User: What surface does this nanobody cover on GldH, a gliding motility lipoprotein from a Bacteroidota bacterium?

Target: MKNLFLRTILIIVLLMGCNSDNIIHSYYSFPEQNWKRFDNPIIEIDINKPGIFYDMWIELDYDVSKTLDEFLITVIMSTPSGEIRSRNLTLDMATGDGKIRIILRKDFAFSEKGPCTFEIENRSQNIETKGLKRIGIVLEKSK

Starting nanobody: QVQLVESGGGLVQPGRSLRLSCAASGYIPNIVVMAWYRQAPGKQRELVASIFSLGGTYYADSVKGRFTISRDNGKNTVYLQMNSLKPEDTAVYYCNVNRRNYWGQGTQVTVSS

Reply: It covers several strands and their adjoining loops. The binder's CDR1 lies against the target's Tyr28 and Ile42, CDR2 spans Glu44, Pro115 and the Pro80–Ser81 loop, and CDR3 reaches Ser78, Thr117 and Glu121. Numbering is sequential along each chain, with no antibody scheme. All structures and binding effects here are computed, not measured.

User: What does N98S do in CDR3?

Reply: Predicted affinity falls sharply. The binder's Asn98 rests against the target's Ile42, and serine leaves no reliable binding pose. The shorter side chain may give up that contact or support the loop less well.

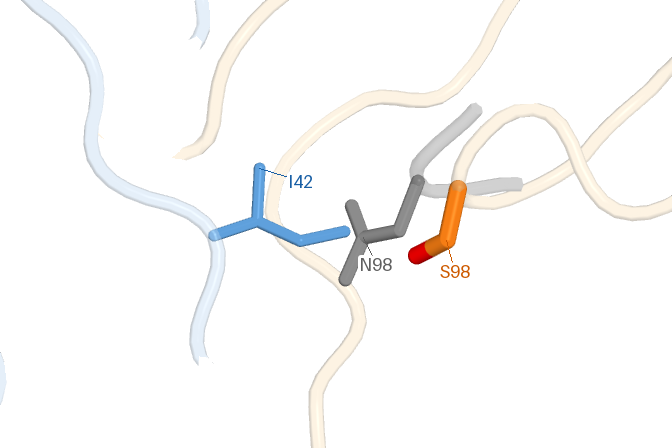
N98S beside Ile42, with the old side chain gray, the new one orange and target residues blue. The close-ups each come from a single predicted structure, whose polar contacts are dashed; the text follows the consensus of the predictions, so the two can differ.

User: And N101T, further along that loop?

Reply: Predicted affinity rises, making this the working design. Asn101 hydrogen-bonds to the target's Asn40, whereas threonine only grazes Glu119. The binder's Arg99 also gains contact with Glu119, so the benefit may be indirect.

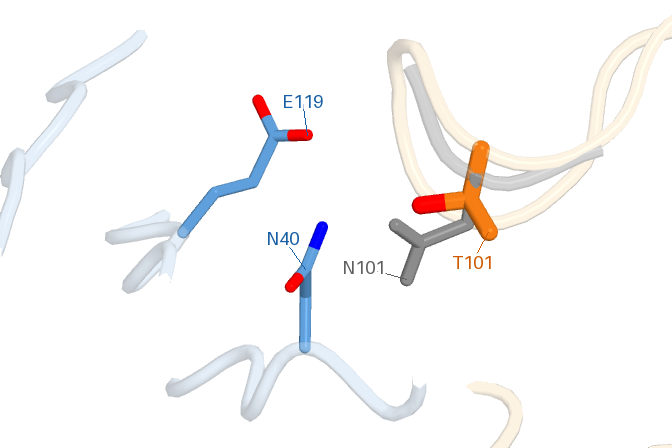
N101T with the target's Asn40 and Glu119.

User: What about F52Q in CDR2?

Reply: It brings a large fall in predicted affinity. Phe52 lies across the target's Glu44, Pro115 and Thr117, while the glutamine variant has no dependable placement. A polar amide probably substitutes poorly for that hydrophobic cover.

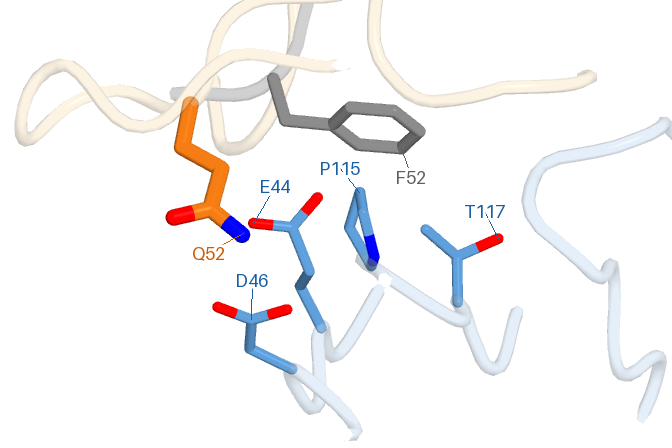
F52Q with the target's Glu44, Asp46, Pro115 and Thr117.

User: How does L54K fare?

Reply: Predicted affinity holds about level, so leucine stays. Both side chains lean on the target's Glu44, but lysine forms no salt bridge, and the binder's Ser53 loses its hydrogen bond to that glutamate. A nearby opposite charge does not guarantee a gain.

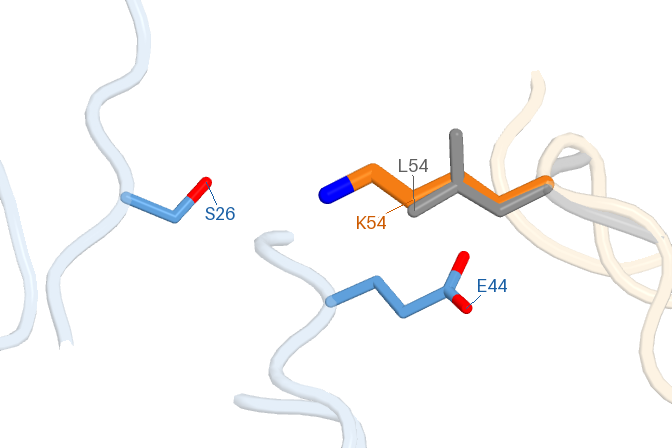
L54K with the target's Ser26 and Glu44.

User: And S53D next door?

Reply: Predicted affinity falls. Ser53 hydrogen-bonds to the target's Glu44, which aspartate hardly reaches. Replacing a hydroxyl donor with a negative charge probably suits this acidic neighbor poorly.

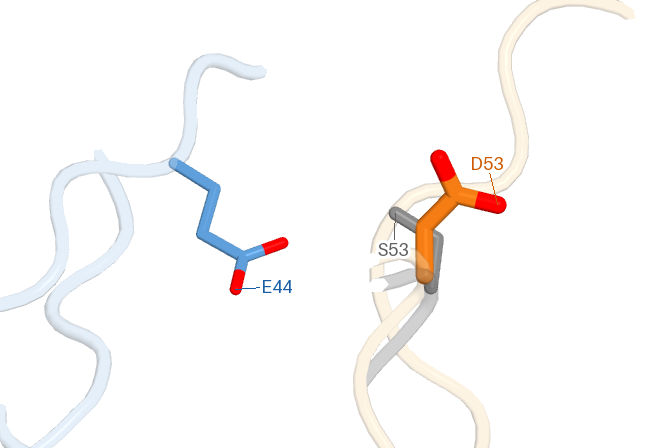
S53D beside the target's Glu44.

User: What happens with R100P in CDR3?

Reply: The fall in predicted affinity is steep. Arg100 forms a salt bridge with the target's Glu121, and proline yields no trustworthy pose. It removes the charge and constrains the backbone, and either could be responsible.

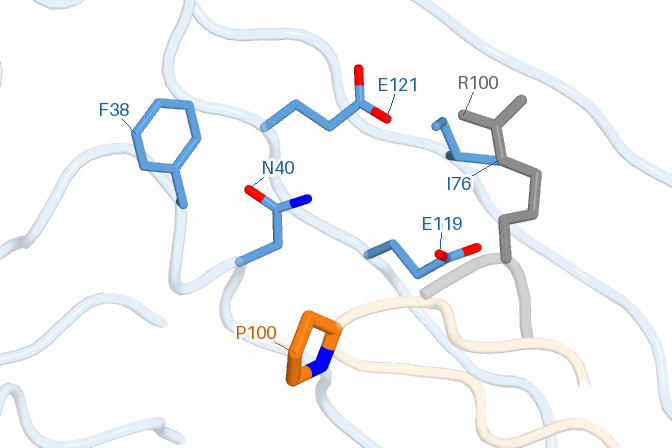
R100P laid onto the earlier design's pose, near the target's Ile76, Glu119 and Glu121.

User: What does F52L do?

Reply: It raises predicted affinity and joins N101T in the working design. Leucine keeps phenylalanine's contacts with the target's Glu44 and Pro115, and trades Thr117 for Asp46. The binder's Val33 now meets Thr117, its Tyr58 reaches Pro115, and its Ser53 backbone hydrogen-bonds to Glu44. Arg99 loses its Glu119 contact and its bond to the Thr79 backbone. A smaller hydrophobic side chain seems to let its neighbors settle closer.

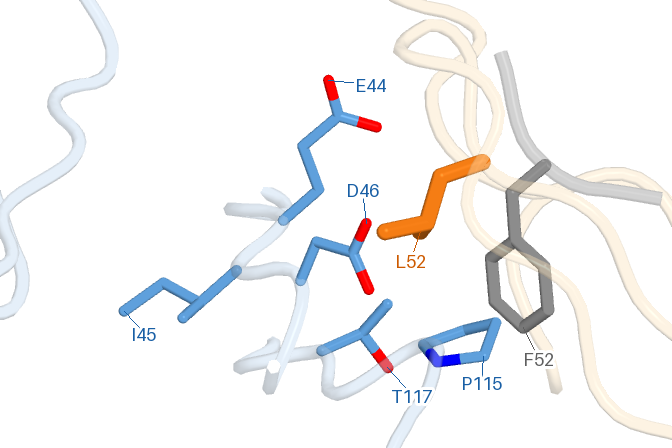
F52L with the target's Glu44, Asp46, Pro115 and Thr117.

User: Does P29N in CDR1 matter?

Reply: Predicted affinity is essentially unchanged, and the mutation is left behind. Neither proline nor asparagine touches the target consistently, which may explain the tolerance.

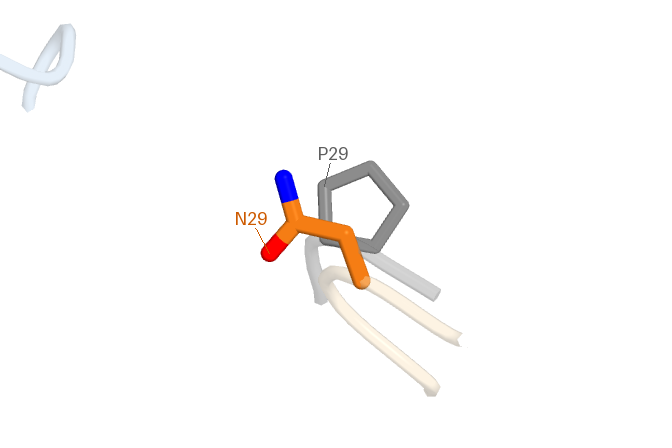
P29N, with no target residue close enough to draw.

User: What about R99T in CDR3?

Reply: Predicted affinity falls a long way. Arg99 lies along the target's Ser78 and Thr117, hydrogen-bonding to Thr117 and the Pro115 backbone. With threonine, no convincing pose emerges, probably because it is too short to reproduce those bonds.

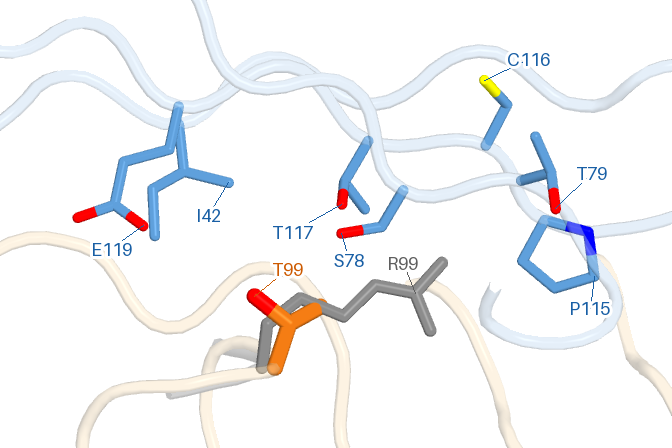
R99T with target residues including Ser78, Pro115 and Thr117.

User: And R99L at the same position?

Reply: Here too, predicted affinity falls heavily. Leucine still touches the target's Ser78 and Thr117 but cannot make arginine's hydrogen bonds, and the binder shifts. Its Leu47 gains Pro80 and its Arg100 gains Ser78, while Val33 leaves Thr117 and Tyr58 leaves Pro80 and Ser81. Both substitutions suggest that this site needs length and hydrogen-bond donors together.

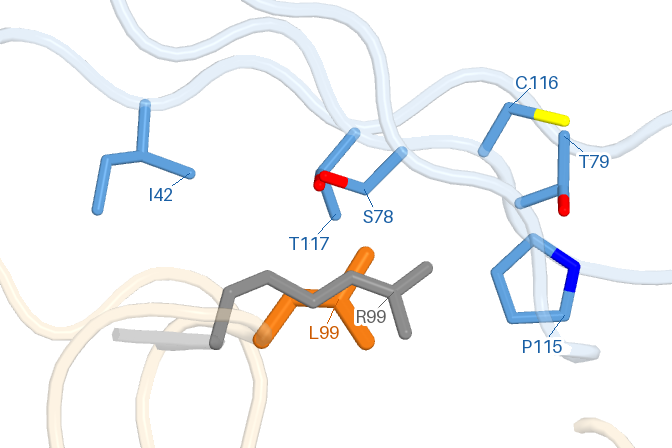
R99L with target residues including Ser78, Thr79, Pro115 and Thr117.

User: What is the effect of S50I in CDR2?

Reply: Predicted affinity falls markedly. Ser50 only brushes the target's Pro115, yet isoleucine leaves the binder without a credible pose. So light a contact explains little, though there may be no room for a bulky, branched side chain.

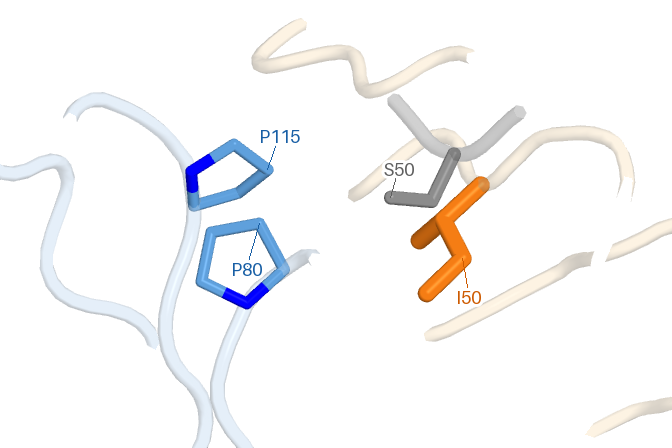
S50I near the target's Pro80 and Pro115.

User: How about V33L in CDR1?

Reply: Predicted affinity stays much the same, so valine remains. Leucine swaps valine's contact with the target's Thr117 for one with Pro115, and the binder's Arg99 regains its bond to the Thr79 backbone. The gains and the loss may cancel.

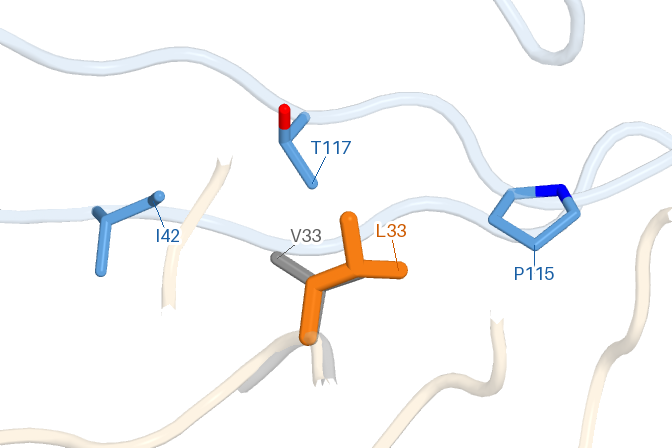
V33L with the target's Ile42, Pro115 and Thr117.

User: And V33I?

Reply: This step raises predicted affinity, and the working design now carries N101T+F52L+V33I. Isoleucine keeps valine's contact with the target's Thr117, while the binder's Arg99 gains hydrogen bonds to the backbones of Ser78 and Thr79. Unlike leucine, it shares valine's branching near the backbone, which may preserve the fit while adding bulk.

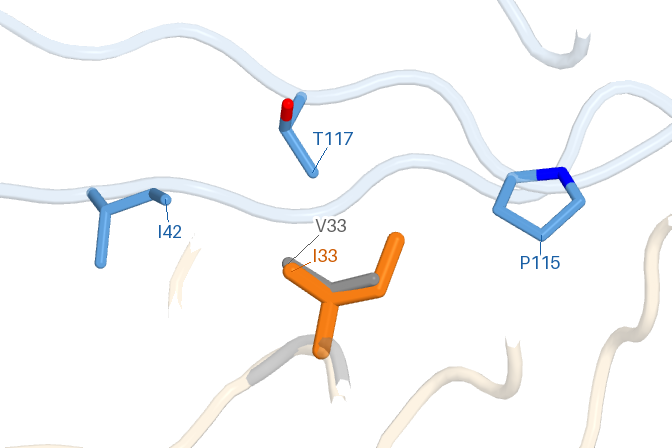
V33I with the target's Ile42, Pro115 and Thr117.

User: What does Y58V do in CDR2?

Reply: A sharp fall in predicted affinity follows. Tyr58 covers the target's Pro80, Ser81 and Pro115, and the valine variant cannot be placed reliably. Aromatic rings sit well against prolines, and valine is probably too small to span these loops.

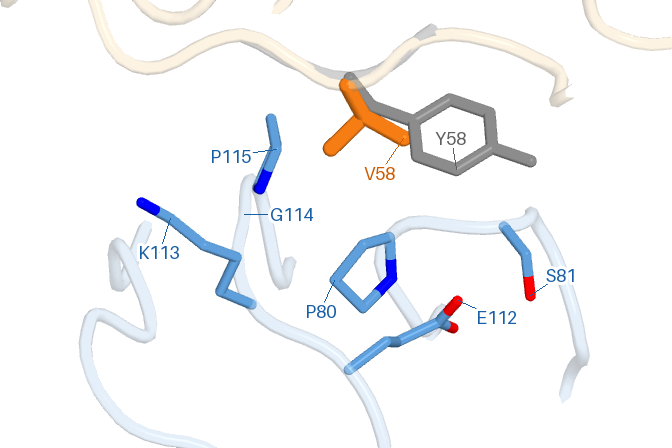
Y58V laid onto the earlier design's pose, near the target's Pro80, Ser81 and Pro115.

User: And L52Y?

Reply: Predicted affinity falls far below that of the working design. Tyrosine keeps the target's Glu44 and Pro115 but exchanges Asp46 for Thr117, echoing phenylalanine. The binder's Arg99 regains Glu119, but Ile33 loses Thr117, Leu47 loses Ser81, and the Ser53 backbone loses its bond to Glu44. The ring seems to displace its neighbors, and its hydroxyl may add a cost.

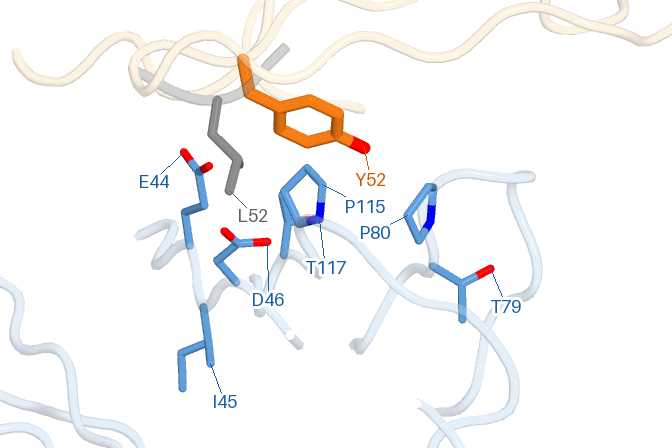
L52Y with target residues including Glu44, Asp46, Pro115 and Thr117.

User: Which design comes out best overall?

Reply: The one carrying V33I+F52L+N101T, with a confidently modelled interface and a predicted affinity far above the starting nanobody's.

Final sequence: QVQLVESGGGLVQPGRSLRLSCAASGYIPNIVIMAWYRQAPGKQRELVASILSLGGTYYADSVKGRFTISRDNGKNTVYLQMNSLKPEDTAVYYCNVNRRTYWGQGTQVTVSS

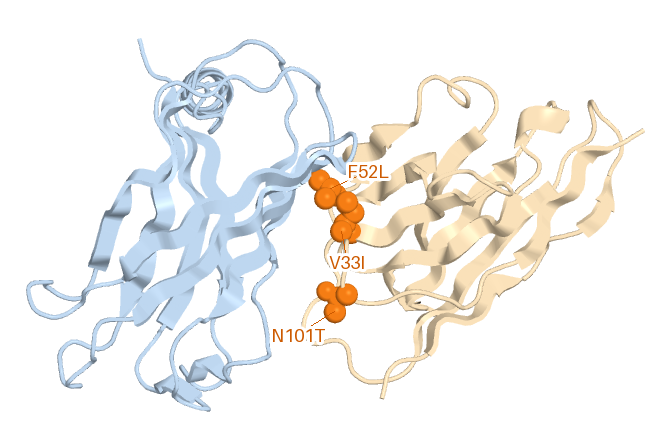
The whole final complex, with the target pale blue, the binder pale orange and the changed side chains as orange spheres.

User: What does this target want from a binder?

Reply: The predictions favor arginine at binder position 99, hydrogen-bonding to the target's Thr117 and the backbones of Ser78, Thr79 and Pro115. Beside it, Arg100 pairs with the acidic Glu119 and Glu121, Asn98 rests on Ile42, and threonine is preferred to asparagine at 101.

They also favor moderately sized hydrophobic side chains on the binder: leucine at 52 over the target's Glu44, Asp46 and Pro115, and isoleucine at 33 against Thr117. Tyrosine at 58 covers the prolines, and serine at 53 donates a hydrogen bond to Glu44. The binder's Asn30 and Val32 also contact the target, though no step tests them, while positions 29 and 54 tolerate the mutations tried.

On the binder, the predictions argue against shortening 58, 98 or 99, bulk at 50, glutamine or an aromatic ring at 52, negative charge at 53, and proline at 100.